The target is a 4'-phosphopantetheinyl transferase superfamily protein from Cyanophyceae: MLPSPPVSLSPSSPLLSQPWMQVETGLVCRRIYVDPKPENSLNPCHQELADLMLNDKEREIWDKLPEKGPRRRDRLFGRIAAKDAVRQWAKQVLNLEIAPVDIEILSTELGKPFLRCPSLEAMVPLPDISISHSRGYVVAALGRSRLGIDLERLGNIRFEDWIDAAFSPSELELLPSGNLLIALGFWCAKEAASKAVGTGLQGVPGKWAIASCSPDGKQVKVTHNNECFPVNIWYGDNEVLAICQC

The starting binder is a nanobody: QVQLVETGGGLVQPGGSLRLSCTASGFTFIGVEMNWVRQAPGKGLEWLSLINFVLGEKSYADSVKGRFTISRDNAKNTLYLQMNSLQPDDTAVYFCAREKGGSSWDYDEDHFHWGQGTQVTVSS

Computed backbone of the complex, before any changes:
């Protein structure tokens, strides 16, 4: 059953009418498309959304971001997507309605988002969250502890420019029939696993080794520090999405 | 430890060109999204451009699109900004920047590594 849109937001908002993402049972995923142009992060609609969705602390952080960069836009809509997911989860699991400003999404020192919501914390352990954006699309997911997701929208990819730098020869031998789209899946898997751990790749993708790949490229195992991370990969229309739950 | 050193700034006449360089140490550009940002006198930070590792995507703010070109040389661990058709309102300190986690979307000043900046002055 698909999650419903949050009930506390205006039904006439174009963002609220966008369809919810279906990935697997037990995850609540929210996907939002936003025009990727930097000037859109400063238009009046974004200010109104920030007033509605961000609490005072989140708004302070957002206000300090470069005015004309994609980061201001991506931060805002990442929080909207994540809060939509939290509110839908709380409605479905606890039959509880929560205002967006009562949900706080902060970041660790390395940038991993985490959820704070005192009313929920008093009732249940909070789920882990992960957020990703690519080319104007934002995805947020909720799931069990150590969740990481990575979305990559396809574009003019020059595979010859990065593949040998991103992967060892033994990793490349795992590609079914040398399929370069699956190589993008491998990259997304490294990102998802590193986000689940909470560090990100930190510019050292080789420390996150692809250890195995299913023939269809949809199931990958990543190793890091002798720990194995199963990653599921969806190859959609013009995008690749990797999800690591560990 | 992460260090970023910008060079190539200077004084140039309107219509002129400059090429900025940013040399990184303590990490490689593989898996890292790199940015150029500037701060004009008395103004806040203005994002200019980014280059994405995997997609090779280059993005530009509308104010510099068509005039500025971002590029990188992974072997030299160096990021570049070619700036053409410079005008007086391009006068600013220019910084290269990367996010501390390498690929996180969570951006504020405490989550970036910044260089010291290089001054660009465009005047007749």

The site on the target combines a basic patch (Arg71, Arg75, Arg79), a hydrophobic surface around Trp162 and Trp187, and several loops. Numbering runs sequentially along each chain, with no antibody scheme, and every change is to the binder. The structures are computer models, and all effects on binding are predicted from them rather than measured.

The first step is p.Gly31Ala in CDR1, where glycine only grazes target Trp187. The variant comes out ahead in the prediction and becomes the working design. Alanine rests against target Trp187 and Pro205, and binder Phe27 reaches target Gly203. The added methyl group probably fills a small hydrophobic gap.

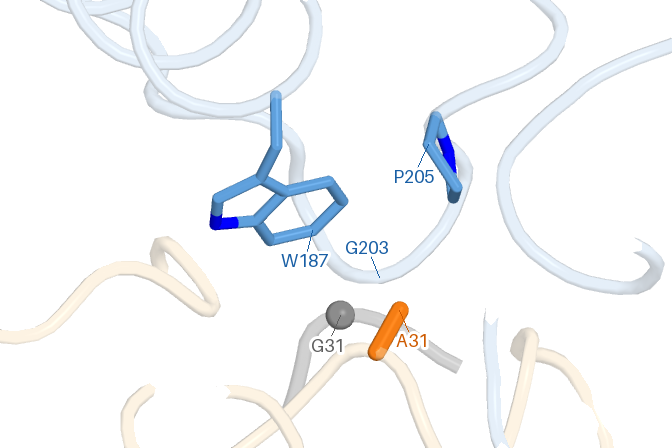
The p.Gly31Ala change, old residue in gray and new in orange, with target Trp187, Gly203 and Pro205 in blue. Here and below, any dashes link polar atoms that lie close in one sampled model; the text goes by what most predictions agree on, which may be fewer bonds.

Next, p.Phe53Pro replaces a CDR2 ring that lies against target Trp162 and Trp187. The prediction is essentially unchanged, so Phe53 stays. Proline only brushes Trp162, but new contacts elsewhere, including binder Trp47 against target Lys68, may compensate.

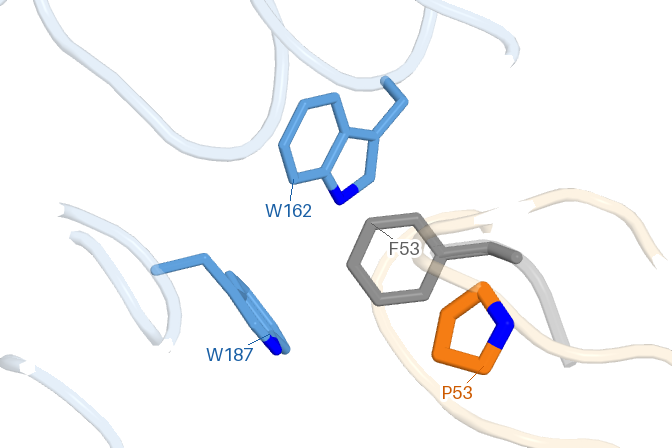
The p.Phe53Pro change beside target Trp162 and Trp187.

The third step pairs p.Glu33Asn in CDR1 with p.Lys100Arg in CDR3. Glu33 forms a salt bridge with target Arg71, while Lys100 skims target Glu109, Leu110 and Gln202. The pair comes out level and is set aside. Asn33 and Arg100 make only faint contact with target Arg71 and Glu109, respectively. A new backbone hydrogen bond from binder Tyr107 to target Arg75 may help offset the lost bridge.

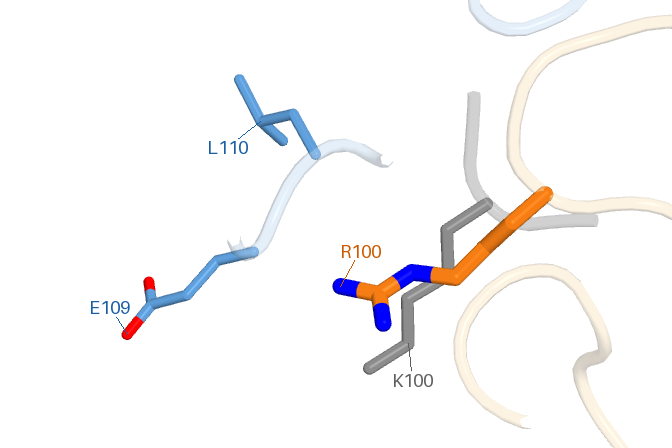
The p.Lys100Arg change near target Glu109 and Leu110.

In CDR2, p.Leu55Glu alters a residue that leans on target Arg135 and hydrogen-bonds to it through the backbone. Predicted binding hardly moves, and leucine remains. Glutamate makes a salt bridge with Arg135 but also sits near target Glu152, so attraction and repulsion plausibly cancel.

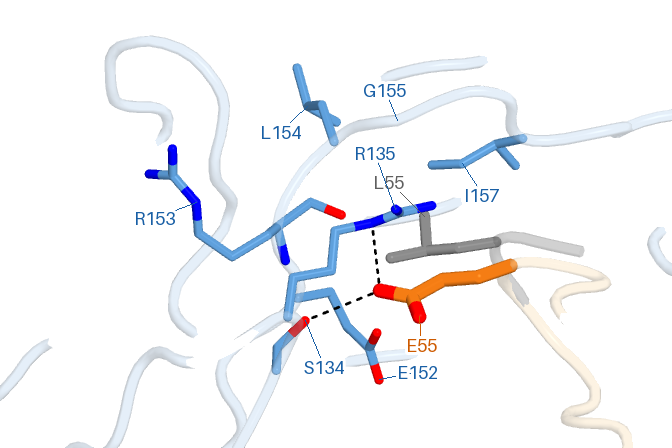
The p.Leu55Glu change among target Arg135, Glu152 and Ile157.

With p.Trp105Tyr, CDR3 gives up a tryptophan that covers target Lys112, Lys195, Gly198 and Gly200 and makes a backbone hydrogen bond to target His133. The result is a predicted tie, leaving Trp105 in place. Tyrosine contacts target Gly111, Lys112, Pro113 and Lys195, hydrogen-bonding to the Lys195 backbone. Either aromatic ring seems to suit this surface.

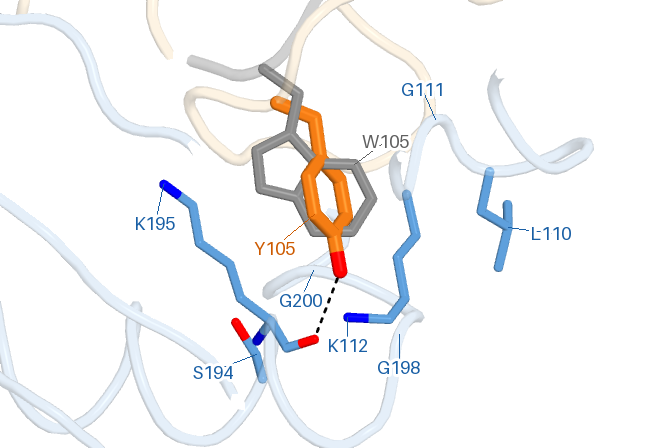
The p.Trp105Tyr change with target Gly111, Lys112, Lys195 and Gly200.

Next door, p.Ser104Tyr replaces a serine whose backbone hydrogen-bonds to target His133. The variant is expected to bind about equally well and is not kept. Tyrosine lies along target Leu110 to Pro113 and bonds to the backbone of target Lys195. Binder Trp105 already uses part of this surface, which may limit the benefit.

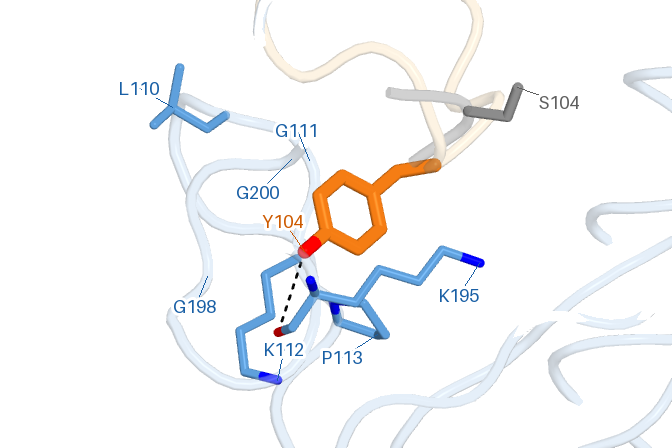
The p.Ser104Tyr change near target Lys112, Pro113 and Lys195, with the old binder overlaid on the new pose.

Further along CDR3 comes p.Glu109Phe, at a binder glutamate with no stable target contact. This variant is expected to be a far stronger binder and becomes the working design. Phenylalanine settles against target Pro66. Binder Lys100 also gains a salt bridge to the target's own Glu109, and binder Arg98 a hydrogen bond to the backbone of target Gln202, though binder Glu99 loses its bridge to target Arg71. Aromatic rings pair well with proline, but the gain may owe as much to the loop resettling.

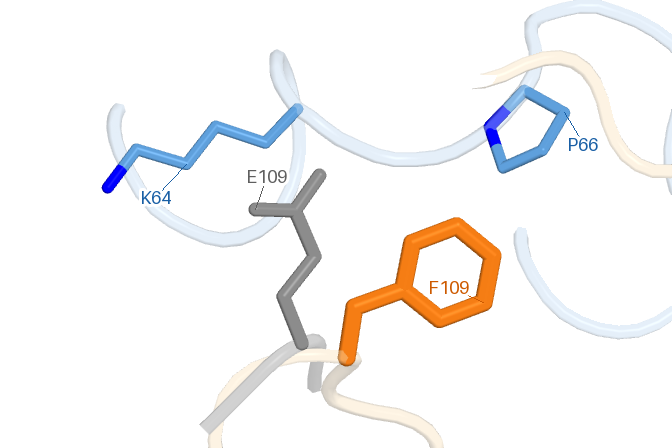
The p.Glu109Phe change beside target Lys64 and Pro66.

The neighboring change, p.Asp110Tyr, replaces an aspartate that just reaches target Lys64. It comes out behind in the prediction and is dropped. Tyrosine lies against Lys64 and hydrogen-bonds to it, but binder Arg98 and Trp105 lose their bonds to the target backbone. Those losses may outweigh the local gain.

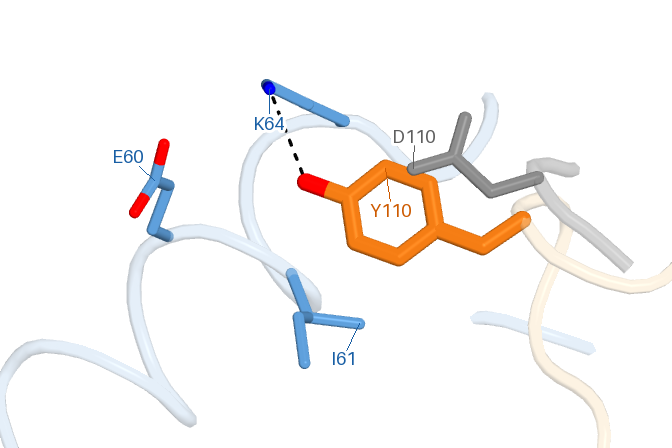
The p.Asp110Tyr change with target Glu60, Ile61 and Lys64.

Then p.Asp108Glu lengthens a CDR3 side chain in light contact with target Ile61, Arg75 and Ser107. The prediction holds steady, and aspartate stays. Glutamate rests on Ile61 and forms a salt bridge with Arg75, while binder Asp106 loses its bridge to target Arg79. This looks like one ion pair traded for another.

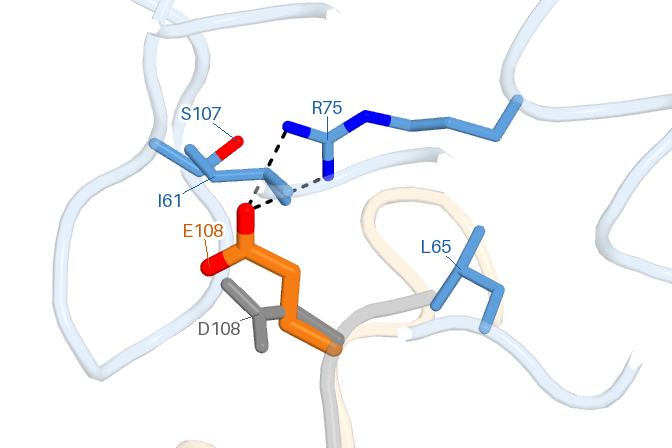
The p.Asp108Glu change near target Ile61, Arg75 and Ser107.

Another step, p.Asp106Tyr, changes the CDR3 aspartate that bridges to target Arg75 and Arg79, hydrogen-bonds to target Ser107 and touches target Gly111. A weaker binder is expected, so the working design stands. Of those contacts, tyrosine keeps only Gly111, and binder Lys100 loses its salt bridge too. A neutral ring is probably a poor substitute for an acid beside these arginines.

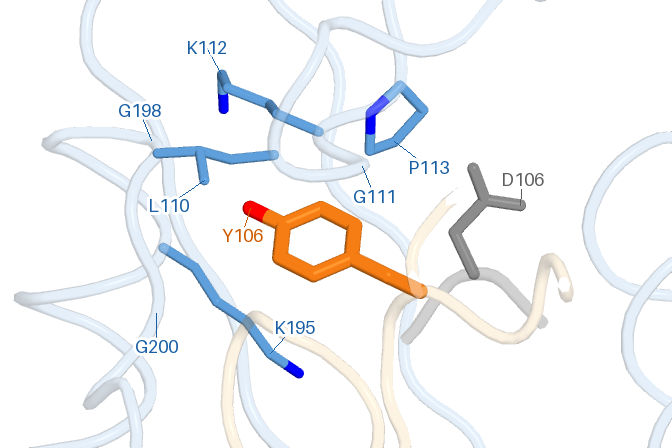
The p.Asp106Tyr change with target Leu110, Gly111, Lys112 and Lys195.

Also in CDR3, p.His111Gln swaps a histidine that sits against target Ser107 and Glu109 and hydrogen-bonds to the backbone of target Thr108. In the prediction it comes out behind, and histidine is retained. Glutamine preserves the hydrogen bond but loses the packing, suggesting that the ring's shape matters.

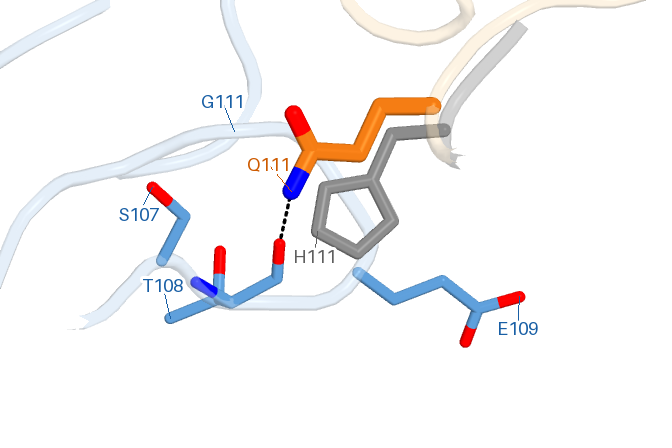
The p.His111Gln change beside target Ser107, Thr108 and Glu109.

With p.Lys100Thr, a short side chain replaces the lysine that lies along target Glu109 and pairs with its charge. The variant comes out far behind in the prediction and is discarded. Threonine scarcely reaches target Glu109 and Leu110, and binder Arg98 and Asp106 lose contacts as well. Length and positive charge both seem useful here. The earlier arginine kept both, though it came with another change and before this bridge formed.

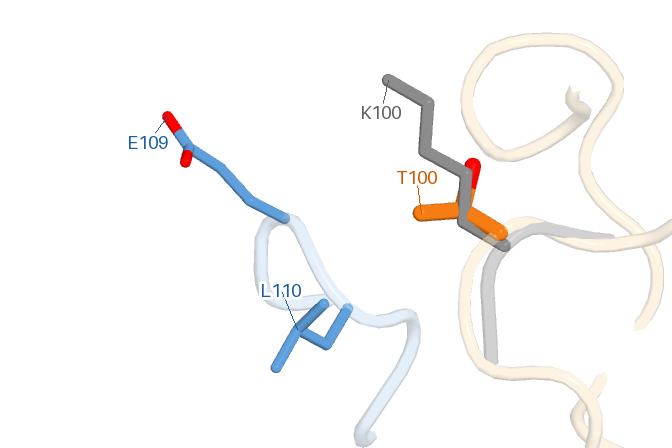
The p.Lys100Thr change near target Glu109 and Leu110.

The next step combines p.Phe29Val in CDR1 with a repeat of p.Phe53Pro. Phe29 has no lasting target contact, while Phe53 rests on target Trp162 and Trp187. Together they come out ahead in the prediction, and both enter the working design. Val29 makes no steady contact either, and Pro53 only grazes Trp187, but binder Ile30 shifts from target Ala165 to Trp162, and binder Ala31 gains packing against target Trp187 and Gly203. CDR1 may be seating better. Proline alone was neutral in an earlier design and valine is never tried alone, so the credit goes to the pair.

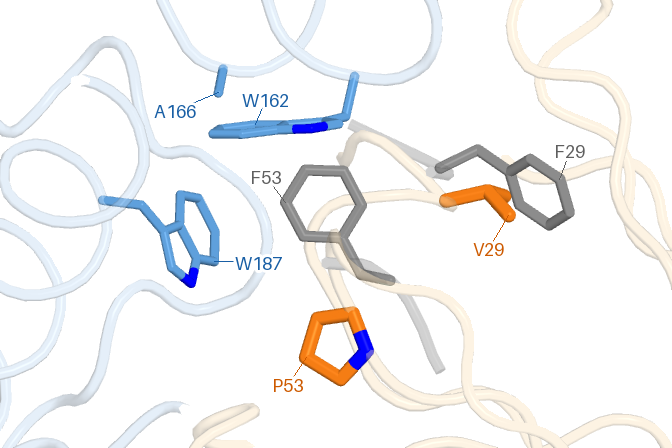
The p.Phe53Pro and p.Phe29Val changes with target Trp162, Ala166 and Trp187.

In CDR1, p.Ile30Val trims the isoleucine now touching target Trp162. Expected binding is about the same, so isoleucine stays. Valine contacts both Trp162 and target Ala165, and either branched hydrophobic residue appears to fit.

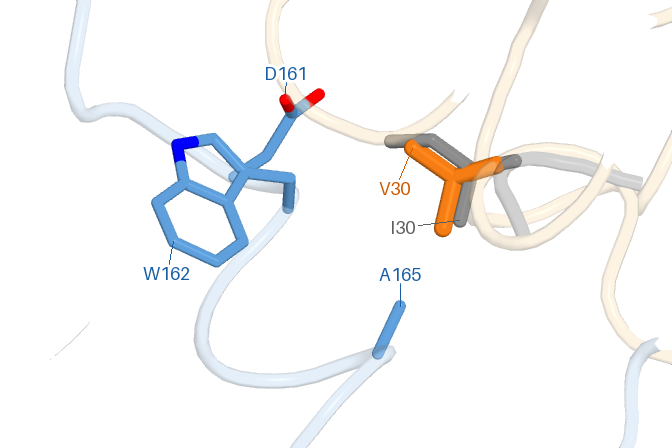
The p.Ile30Val change beside target Asp161, Trp162 and Ala165.

The best design overall carries p.Phe29Val, p.Gly31Ala, p.Phe53Pro and p.Glu109Phe. Its interface is modelled with confidence, and it is expected to be a far stronger binder than the start.

Its sequence is: QVQLVETGGGLVQPGGSLRLSCTASGFTVIAVEMNWVRQAPGKGLEWLSLINPVLGEKSYADSVKGRFTISRDNAKNTLYLQMNSLQPDDTAVYFCAREKGGSSWDYDFDHFHWGQGTQVTVSS

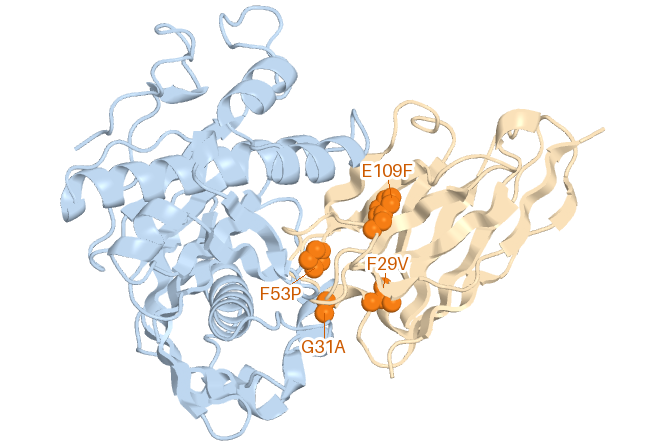
The whole final complex, target in pale blue and binder in pale orange, with side chains that differ from the start as orange spheres.

For this target, the predictions favor a CDR3 with matched charges: a long, positive side chain at binder position 100 for target Glu109, and an acid at 106 for the basic patch. They also favor histidine at binder position 111 and accept either tryptophan or tyrosine at 105. Phenylalanine is much preferred to glutamate at binder position 109, although its contact with target Pro66 is not evident in the final model.

Around the target's tryptophans, the predictions favor compact hydrophobic binder residues: alanine at 31, isoleucine or valine at 30, and Val29 together with Pro53. They argue against removing the charges at binder positions 100 and 106, and against tyrosine at 110, where a new local contact comes with the loss of hydrogen bonds elsewhere.